# Designing a nanobody against HmuV

The target is the hemin import ATP-binding protein HmuV from Puniceicoccales.

Target sequence: MLCADKVSFSYGRRTVVDNVSLAVEPGKVIAILGPNGAGKTSLFRLLSGGEEPEEGTVTLDGKPLKSFAAEALARRRSVLPQTSQLGFNFTVREVVEMGRLPHARVDKSVDEEAVVEQAMAQADIGNFAERHFLSLSGGERQRVHLARCLAQVWPGDSTPAESRYLLLDEPTNNLDISHQHTCLREARLLATKGVGVACILHDFNLALAYADTCVVLFDGMVRASGTVATALTAEVISDVFGVEATMIEHEGQRVLVTLARPD

Starting nanobody, numbered sequentially rather than by an antibody scheme: QVQLQESGGGLVQPGGSLRLSCAASGRLSLIVAMSWFRQAPGKEREFVATASRTGDRTFYADSVQGRFTVSRDNAKNTVYLQMNSLKPEDTAVYYCAILIFGNARGLPYYWGQGTQVTVSS

Here is the predicted structure of the unmutated complex.
């Protein structure tokens, strides 16, 4: 399990994460929600090991995250940051192949070409695998990086002895609505294979559809947490985002609707 | 945590040769690629050549294909650029770049300070 326990972090004198706990469970999807400035990206960086907490601990299977060698950690979790840049003339296939680098000397039983092909198919990029990365649109580049991350934590046909984690910072940005659903469906599919998934999302209905649990941040603290059914309510959303919201059901699915203010 | 030191630049006549090197130090276990870029005065930085982590894949810009060779010495964590048949249009600051996998912020580039190559008679 990948856990943050009572973590705090500040930029100078400005506290951006304040005594926050959460767990990324193998086989489940947790959504991290909140308004801009609520601490989502800072919490994500603490959880992924990109920043060290000033208070509290981040652990992977009970061990402090900072105790892991970088190669060992890269075999256990992938990170899709909010932005990624490549200044090389690599093909799409070559960028996705980079996700297999941490495994190159450890697991010789894996058909590496098959893992890369599967990851490209899951991100819907197989039809331009031989194109150069720099010729792609921003949305296409995002899907290539998603494929790289999927390839990095691919669990194989059998559950690995040690759980792996997929950490996604706003993975639906720059994607059209069809690709937003594809992205989260593929993350959900990895979760069904034992991968722990955490994602920062802005769309509450994507969180309702694809996440098992959520954490709603406000002012660097947890405002609500738990299953999406119990934590992601119209009341919480109205309070945290300052909008009028209501929850409806349509064909058995819960849908959150935000309303224009009458004033 | 990664440091890059380029060397080997200088002044050379047209048709001449130079060999650039870039030594990398710090945390290097997950090098994805080692590459060369260049920037001529008033122009944007452009790709020159890259070698993959193992050195088994190399890529070149069309303008240098057949004249430049990129290679790696993995024991020394050093990438080389052998530049033959140099032309005045090859005049630029040459930058080493390394892509290191395993950073929790994704795949970063690390850049050297650059080394000047001047091709003039």
């Amino acid at each position: 399990m990948l856990c943050a326990d009572k973590v705090s972090f500040s930029y100078g004198r400005r506290t951006v994460v304040d005594n926050v706990s959460l767990a990324v469970e193998p086989g489940k999807v947790i959504a991290i929600l909140g308004p801009n400035g609520a601490g989502k990206t800072s919490l994500f960086r603490l959880l992924s090991g990109g920043e060290e907490p000033e208070e509290g601990t981040v652990t992977l299977d009970g061990k402090p995250l900072k105790s892991f060698a970088a190669e060992a950690l890269a075999r256990r979790r992938s990170v899709l940051p909010q932005t990624s840049q490549l200044g090389f003339n690599f093909t799409v296939r070559e960028v996705v192949e980079m996700g297999r680098l941490p495994h190159a000397r450890v697991d010789k039983s894996v058909d590496e070409e098959a893992v890369v092909e599967q990851a490209m198919a899951q991100a819907d990029i197989g039809n331009f695998a031989e194109r150069h990365f720099l010729s792609l649109s921003g949305g296409e580049r995002q899907r290539v990086h998603l494929a790289r991350c999927l390839a990095q934590v691919w669990p194989g046909d059998s559950t690995p002895a040690e759980s792996r984690y997929l950490l996604l910072d706003e993975p639906t940005n720059n994607l059209d609505i069809s690709h937003q659903h594809t992205c989260l469906r593929e993350a959900r599919l990895l979760a069904t294979k034992g991968v722990g998934v955490a994602c920062i999302l802005h769309d509450f209905n994507l969180a309702l559809a694809y996440a098992d649990t959520c954490v709603v941040l406000f002012d660097g603290m947890v405002r609500a947490s738990g299953t999406v059914a119990t934590a992601l309510t119209a009341e919480v959303i109205s309070d945290v985002f300052g909008v009028e919201a209501t929850m409806i059901e349509h064909e058995g699915q819960r849908v959150l609707v935000t309303l224009a203010r009458p004033d | 945590q990664v440091q890059l030191q380029e060397s080997g630049g200088g002044l050379v006549q047209p048709g001449g040769s130079l060999r650039l090197s870039c030594a990398a130090s710090g945390r290097l276990s997950l090098i994805v690629a080692m590459s060369w870029f260049r920037q001529a005065p008033g122009k944007e930085r452009e790709f020159v050549a890259t070698a993959s982590r193992t050195g088994d894949r190399t890529f070149y810009a069309d303008s240098v294909q057949g004249r430049f060779t990129v290679s790696r010495d993995n024991a020394k964590n050093t990438v080389y650029l052998q530049m033959n048949s140099l032309k005045p249009e090859d005049t630029a600051v040459y930058y080493c770049a390394i892509l290191i996998f395993g950073n929790a912020r994704g795949l970063p580039y690390y850049w050297g300070q650059g080394t000047q190559v001047t091709v003039s008679s």

All structures and binding effects here are model predictions, so experiments could show something different.

## Leu30→Lys

The binder's Leu30, in CDR1, rests against the target's Glu71. After Leu30→Lys, the binder is predicted to hold the target more loosely than the starting design does. The model cannot place this variant reliably. Lysine beside glutamate sounds attractive, but the spot may suit a hydrophobic side chain better. The starting design remains the incumbent.

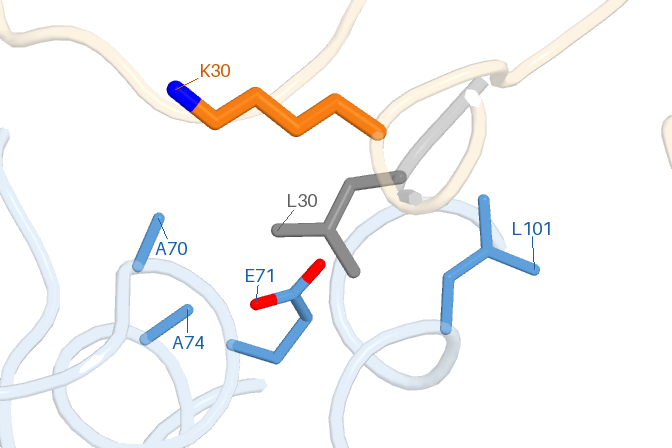
Leu30→Lys near the target's Ala70, Glu71, Ala74 and Leu101, with the old side chain gray, the new one orange and target residues blue. These views use one predicted model apiece and draw its polar contacts as dashes; the text goes by what most predictions agree on, which may be fewer bonds.

## Tyr109→Asp

Tyr109, in CDR3, lies along the target's Gln85–Phe88 loop and hydrogen-bonds to the backbone of Gly87 and Phe88. Predicted affinity after Tyr109→Asp stands below the incumbent's. No dependable pose emerges, though aspartate may simply be too short to reach that backbone. Tyrosine stays.

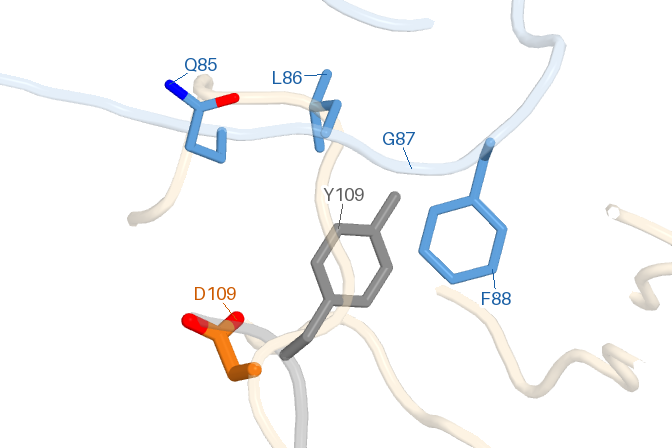
Tyr109→Asp, overlaid on the earlier pose, beside the target's Gln85, Leu86, Gly87 and Phe88.

## Tyr109→Glu

The same tyrosine, with its hold on the target's Gln85–Phe88 loop, now becomes glutamate. So here's the deal with this variant: it is predicted to bind far better.

Glu109 hydrogen-bonds to the backbone of the target's Gly87 and leans on Phe88. Elsewhere, the binder's Leu30, Thr54 and Ala97 pick up the target's Pro102, Glu97 and Phe88, respectively, while framework residue Phe37 loses Gly87. Glutamate's extra methylene probably supplies the reach aspartate lacks, and shedding the ring may let the whole binder settle more snugly. This is the new incumbent.

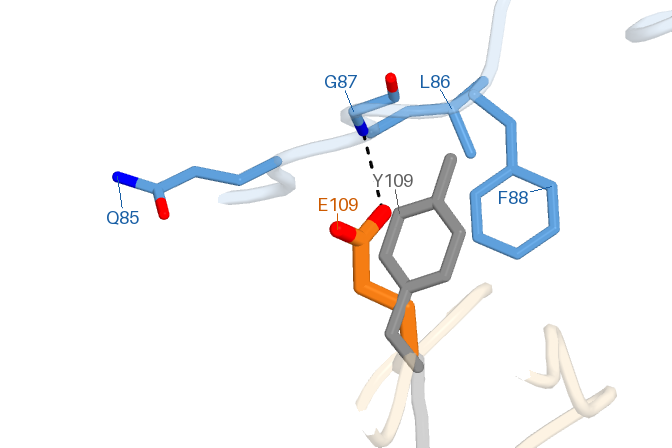
Tyr109→Glu beside the target's Gln85, Leu86, Gly87 and Phe88.

## Ser35→Arg/Asn103→Gly

Ser35 in CDR1 touches the target's Phe88, while Asn103 in CDR3 only grazes its Arg77 and Val79. Predicted affinity for this variant goes down sharply, and its placement is uncertain. Arginine may crowd Phe88, or glycine may make CDR3 too floppy; the pair doesn't tell us which. Neither is kept.

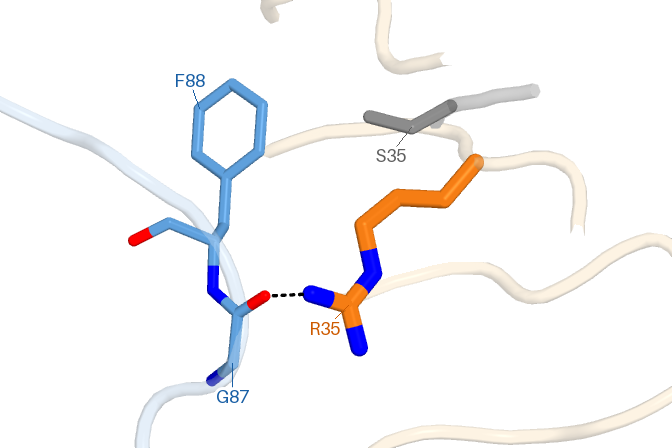
Ser35→Arg near the target's Gly87 and Phe88.

## Ser35→Asp/Phe59→Leu

Here Ser35, the neighbor of the target's Phe88, changes along with CDR2's Phe59, which brushes the target's Phe90 and Glu94. The variant is expected to lose affinity.

Asp35 still meets Phe88, but Leu59 makes no lasting contact. The binder's Thr54 also lets go of Glu97, and its Arg105 ends up near the target's similarly charged Arg45. A carboxylate against an aromatic ring is a plausible cost, as is the shorter reach at 59. The incumbent stands.

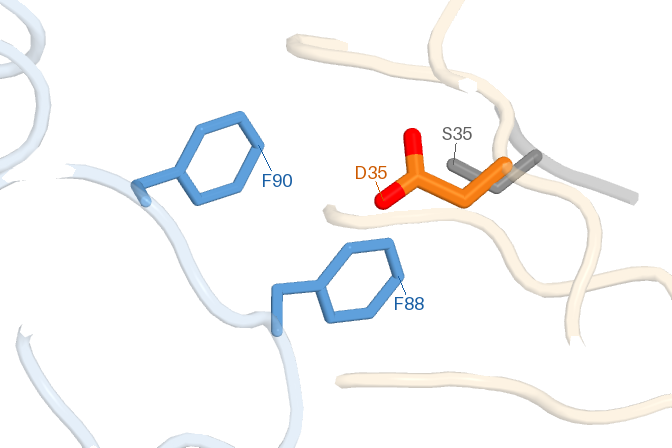
Ser35→Asp near the target's Phe88 and Phe90.

## Ile98→Val/Leu99→Phe

In CDR3, Ile98 just skims the target's Phe88, whereas Leu99 nestles among its Leu86, Phe88, Phe90 and Met98. According to the structural model, this pair greatly decreases binding. There is no trustworthy pose to inspect. Phenylalanine could overfill a hydrophobic hollow that leucine already fits, although the valine may contribute too. Both are dropped.

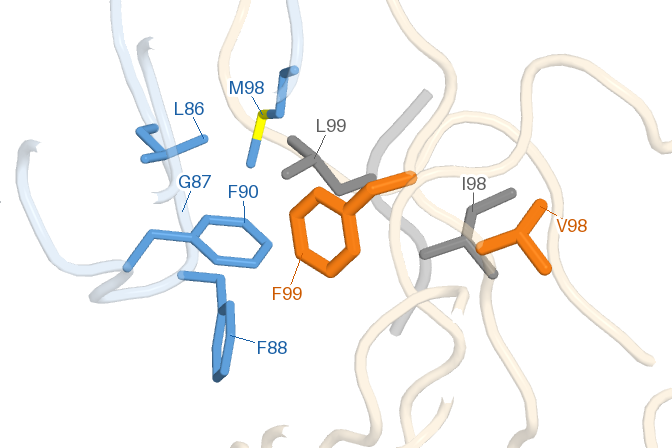
Ile98→Val/Leu99→Phe with the target's Leu86, Gly87, Phe88, Phe90 and Met98.

## Phe101→Lys

CDR3's Phe101 sits against the target's Ala74, Gly99, Pro102 and Gln152. After Phe101→Lys, the binder is predicted to hold on far more loosely than the incumbent. The model settles on no clear binding arrangement. Burying a positive charge on this largely nonpolar patch is the likely problem, and phenylalanine stays.

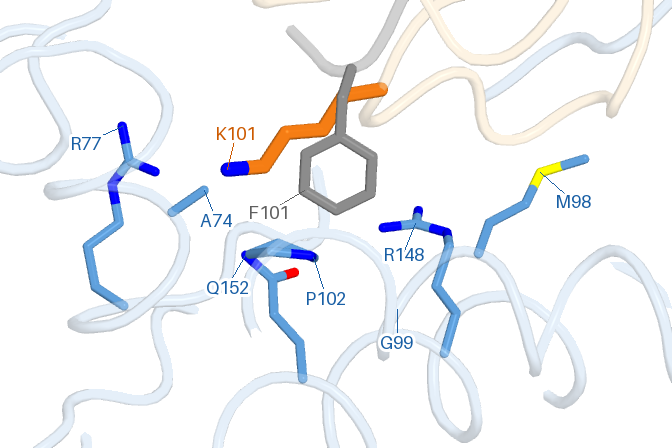
Phe101→Lys, overlaid on the earlier pose, among target residues including Ala74, Gly99, Pro102 and Gln152.

## Thr54→Ile

Thr54 in CDR2 touches the target's Glu97. Computed affinity after Thr54→Ile stands above the incumbent's.

Ile54 spreads across the target's Glu94, Glu97, Met98 and Leu101, along one face of a helix. Trading a hydroxyl for more hydrocarbon probably lets it cover both the hydrophobic residues and the nonpolar stems of the glutamates. Ile54 is carried forward.

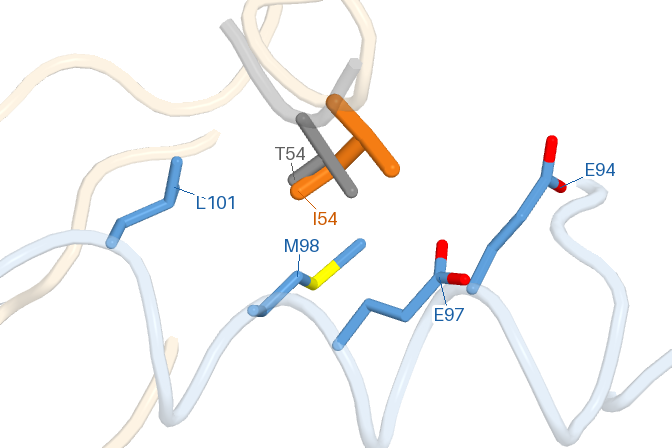
Thr54→Ile against the target's Glu94, Glu97, Met98 and Leu101.

## Leu30→Ile/Ile54→Ser

The binder's Leu30 now contacts the target's Leu101 and Pro102, and Ile54 covers the helix face just described. The deal with this variant is that predicted binding gets much worse, with no convincing pose. Serine presumably gives up the coverage isoleucine added, though a differently branched side chain at 30 could also hurt. The incumbent is unchanged.

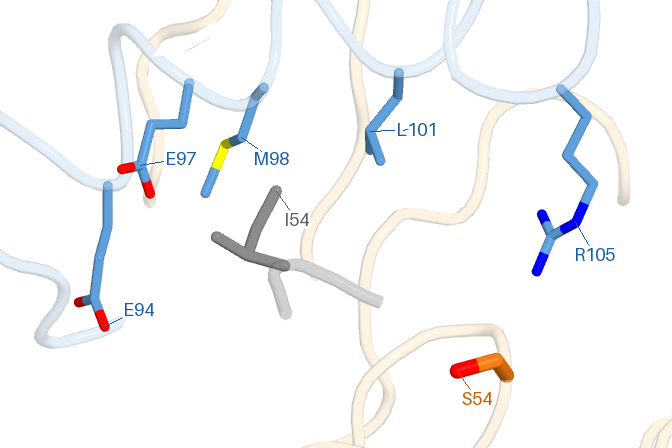
Ile54→Ser, overlaid on the earlier pose, near the target's Glu94, Glu97, Met98, Leu101 and Arg105.

## Gly55→Arg/Phe101→Leu

Gly55 in CDR2 has no consistent partner, while Phe101 at this stage lies against the target's Met98, Gly99, Pro102 and Gln152. Predicted affinity for the variant goes up.

Arg55 forms a salt bridge with the target's Glu97, despite also approaching its positively charged Arg93. The binder's Leu101 keeps only Pro102, but unlike lysine it remains nonpolar. The salt bridge could explain the gain, yet neither mutation is tested alone. Both join the incumbent.

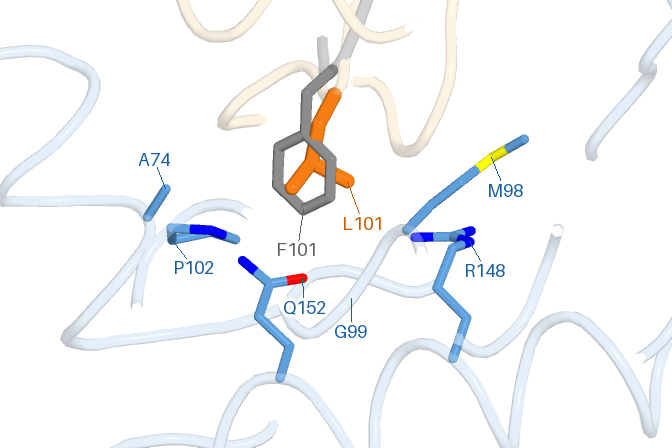
Phe101→Leu among target residues including Met98, Gly99, Pro102 and Gln152.

## Asn103→Val

Asn103 now rests on the target's Ala70, Leu73 and Arg77, and its backbone hydrogen-bonds to Arg77. The Asn103→Val variant is expected to keep about the incumbent's affinity.

Valine preserves the backbone bond but loses the other contacts. That suggests the main chain matters more here than the particular side chain. With nothing gained, asparagine stays.

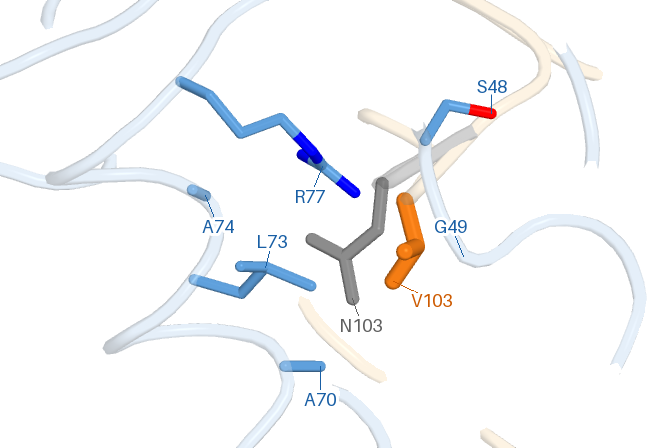
Asn103→Val near target residues including Ala70, Leu73, Ala74 and Arg77.

## Leu28→Gly/Leu107→Asn

Leu28 in CDR1 grazes the target's Ala70, and Leu107 in CDR3 presses against its Met98 and Arg148. According to the model, these mutations decrease binding.

Gly28 still grazes Ala70, but Asn107 disengages, and the binder's Ala104 loses the target's Ser48. The binder's Leu101 gains Met98 and its Arg105 forms a salt bridge with Glu51, apparently without making up the difference. Losing the hydrophobic contact at 107 seems the likelier cause, although glycine could also loosen CDR1. Neither is retained.

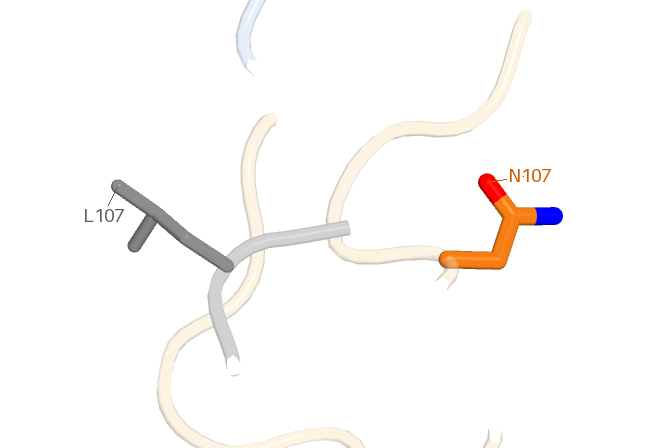
Leu107→Asn, with the old binder overlaid on the new pose and no target residue close enough to draw.

## Ser29→Asp/Gly102→Asp

Ser29 in CDR1 makes only glancing contact with the target's Ala70, and Gly102 in CDR3 has no regular partner. After these mutations, the binder is predicted to hold the target more tightly than the incumbent does.

Asp29 sits more firmly against Ala70, and the binder's Asn103 gains the target's Ala74, but Asp102 itself stays unengaged. These small changes don't clearly explain the improvement; replacing glycine might steady the loop. Both aspartates are carried forward.

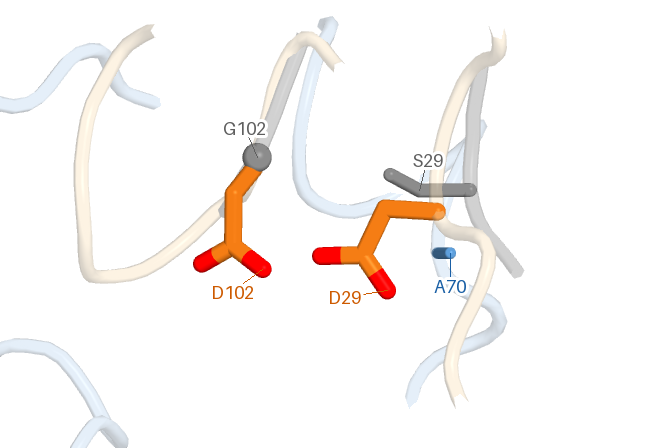
Ser29→Asp/Gly102→Asp, shown with the target's Ala70.

## Arg27→Ala/Ala33→Trp

In CDR1, Arg27 by now has no persistent target contact, while Ala33 tucks against the target's Phe88 and Phe90. Computed affinity after Arg27→Ala/Ala33→Trp stands far below the incumbent's.

Ala27 is likewise unengaged, and Trp33 meets both phenylalanines. Around it, the binder's Ser35, Ser52 and Ile54 lose the target's Phe88, Phe90 and Glu94, respectively, while its Phe37, Asn103 and Leu107 gain Phe88, Arg77 and Leu86. This reshuffling suggests that tryptophan wedges the surfaces out of their fit, though an indirect role for Arg27 can't be excluded. Both mutations are discarded.

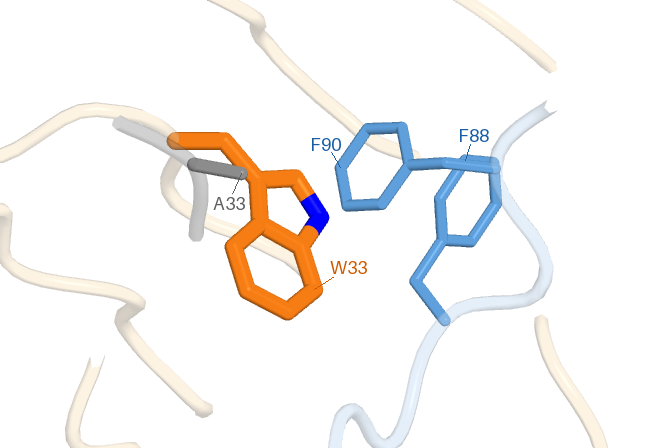
Ala33→Trp against the target's Phe88 and Phe90.

## What this target wants from a binder

The best design overall carries Ser29→Asp/Thr54→Ile/Gly55→Arg/Phe101→Leu/Gly102→Asp/Tyr109→Glu. It is predicted to bind far better than the start, and its interface is modelled with confidence.

Final sequence: QVQLQESGGGLVQPGGSLRLSCAASGRLDLIVAMSWFRQAPGKEREFVATASRIRDRTFYADSVQGRFTVSRDNAKNTVYLQMNSLKPEDTAVYYCAILILDNARGLPEYWGQGTQVTVSS

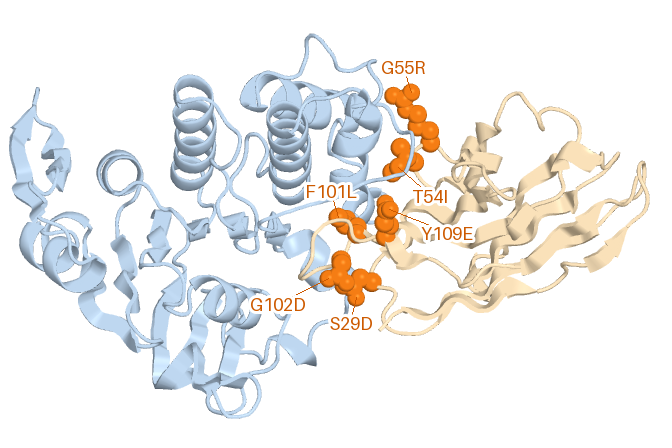
The final complex, with the target pale blue, the binder pale orange and the side chains that differ from the start as orange spheres.

The predictions favor a close hydrophobic fit around the target's Leu86, Phe88, Phe90 and Met98. The binder's Leu99 fills the middle, with small residues at 33 and 35 alongside and Phe59 against Phe90. Aliphatic side chains continue the cover: Ile54 on the Glu94–Met98 helix face, Leu30 and Leu101 at the target's Pro102, and Leu107 at Met98 and Arg148.

Polar groups appear to work where they can reach a partner. Glutamate at binder position 109, the largest single predicted gain, bonds to the target's Gly87 backbone. Arg55 and Arg57 pair with the target's Glu97 and Glu94, and the backbone at 103 bonds to its Arg77.

The predictions disfavor lysine at binder positions 30 and 101, and the shorter aspartate at 109. On the weaker evidence of paired mutations, they also argue against bulky rings at 33 or 99, charges at 35, and small polar residues at 54 or 107.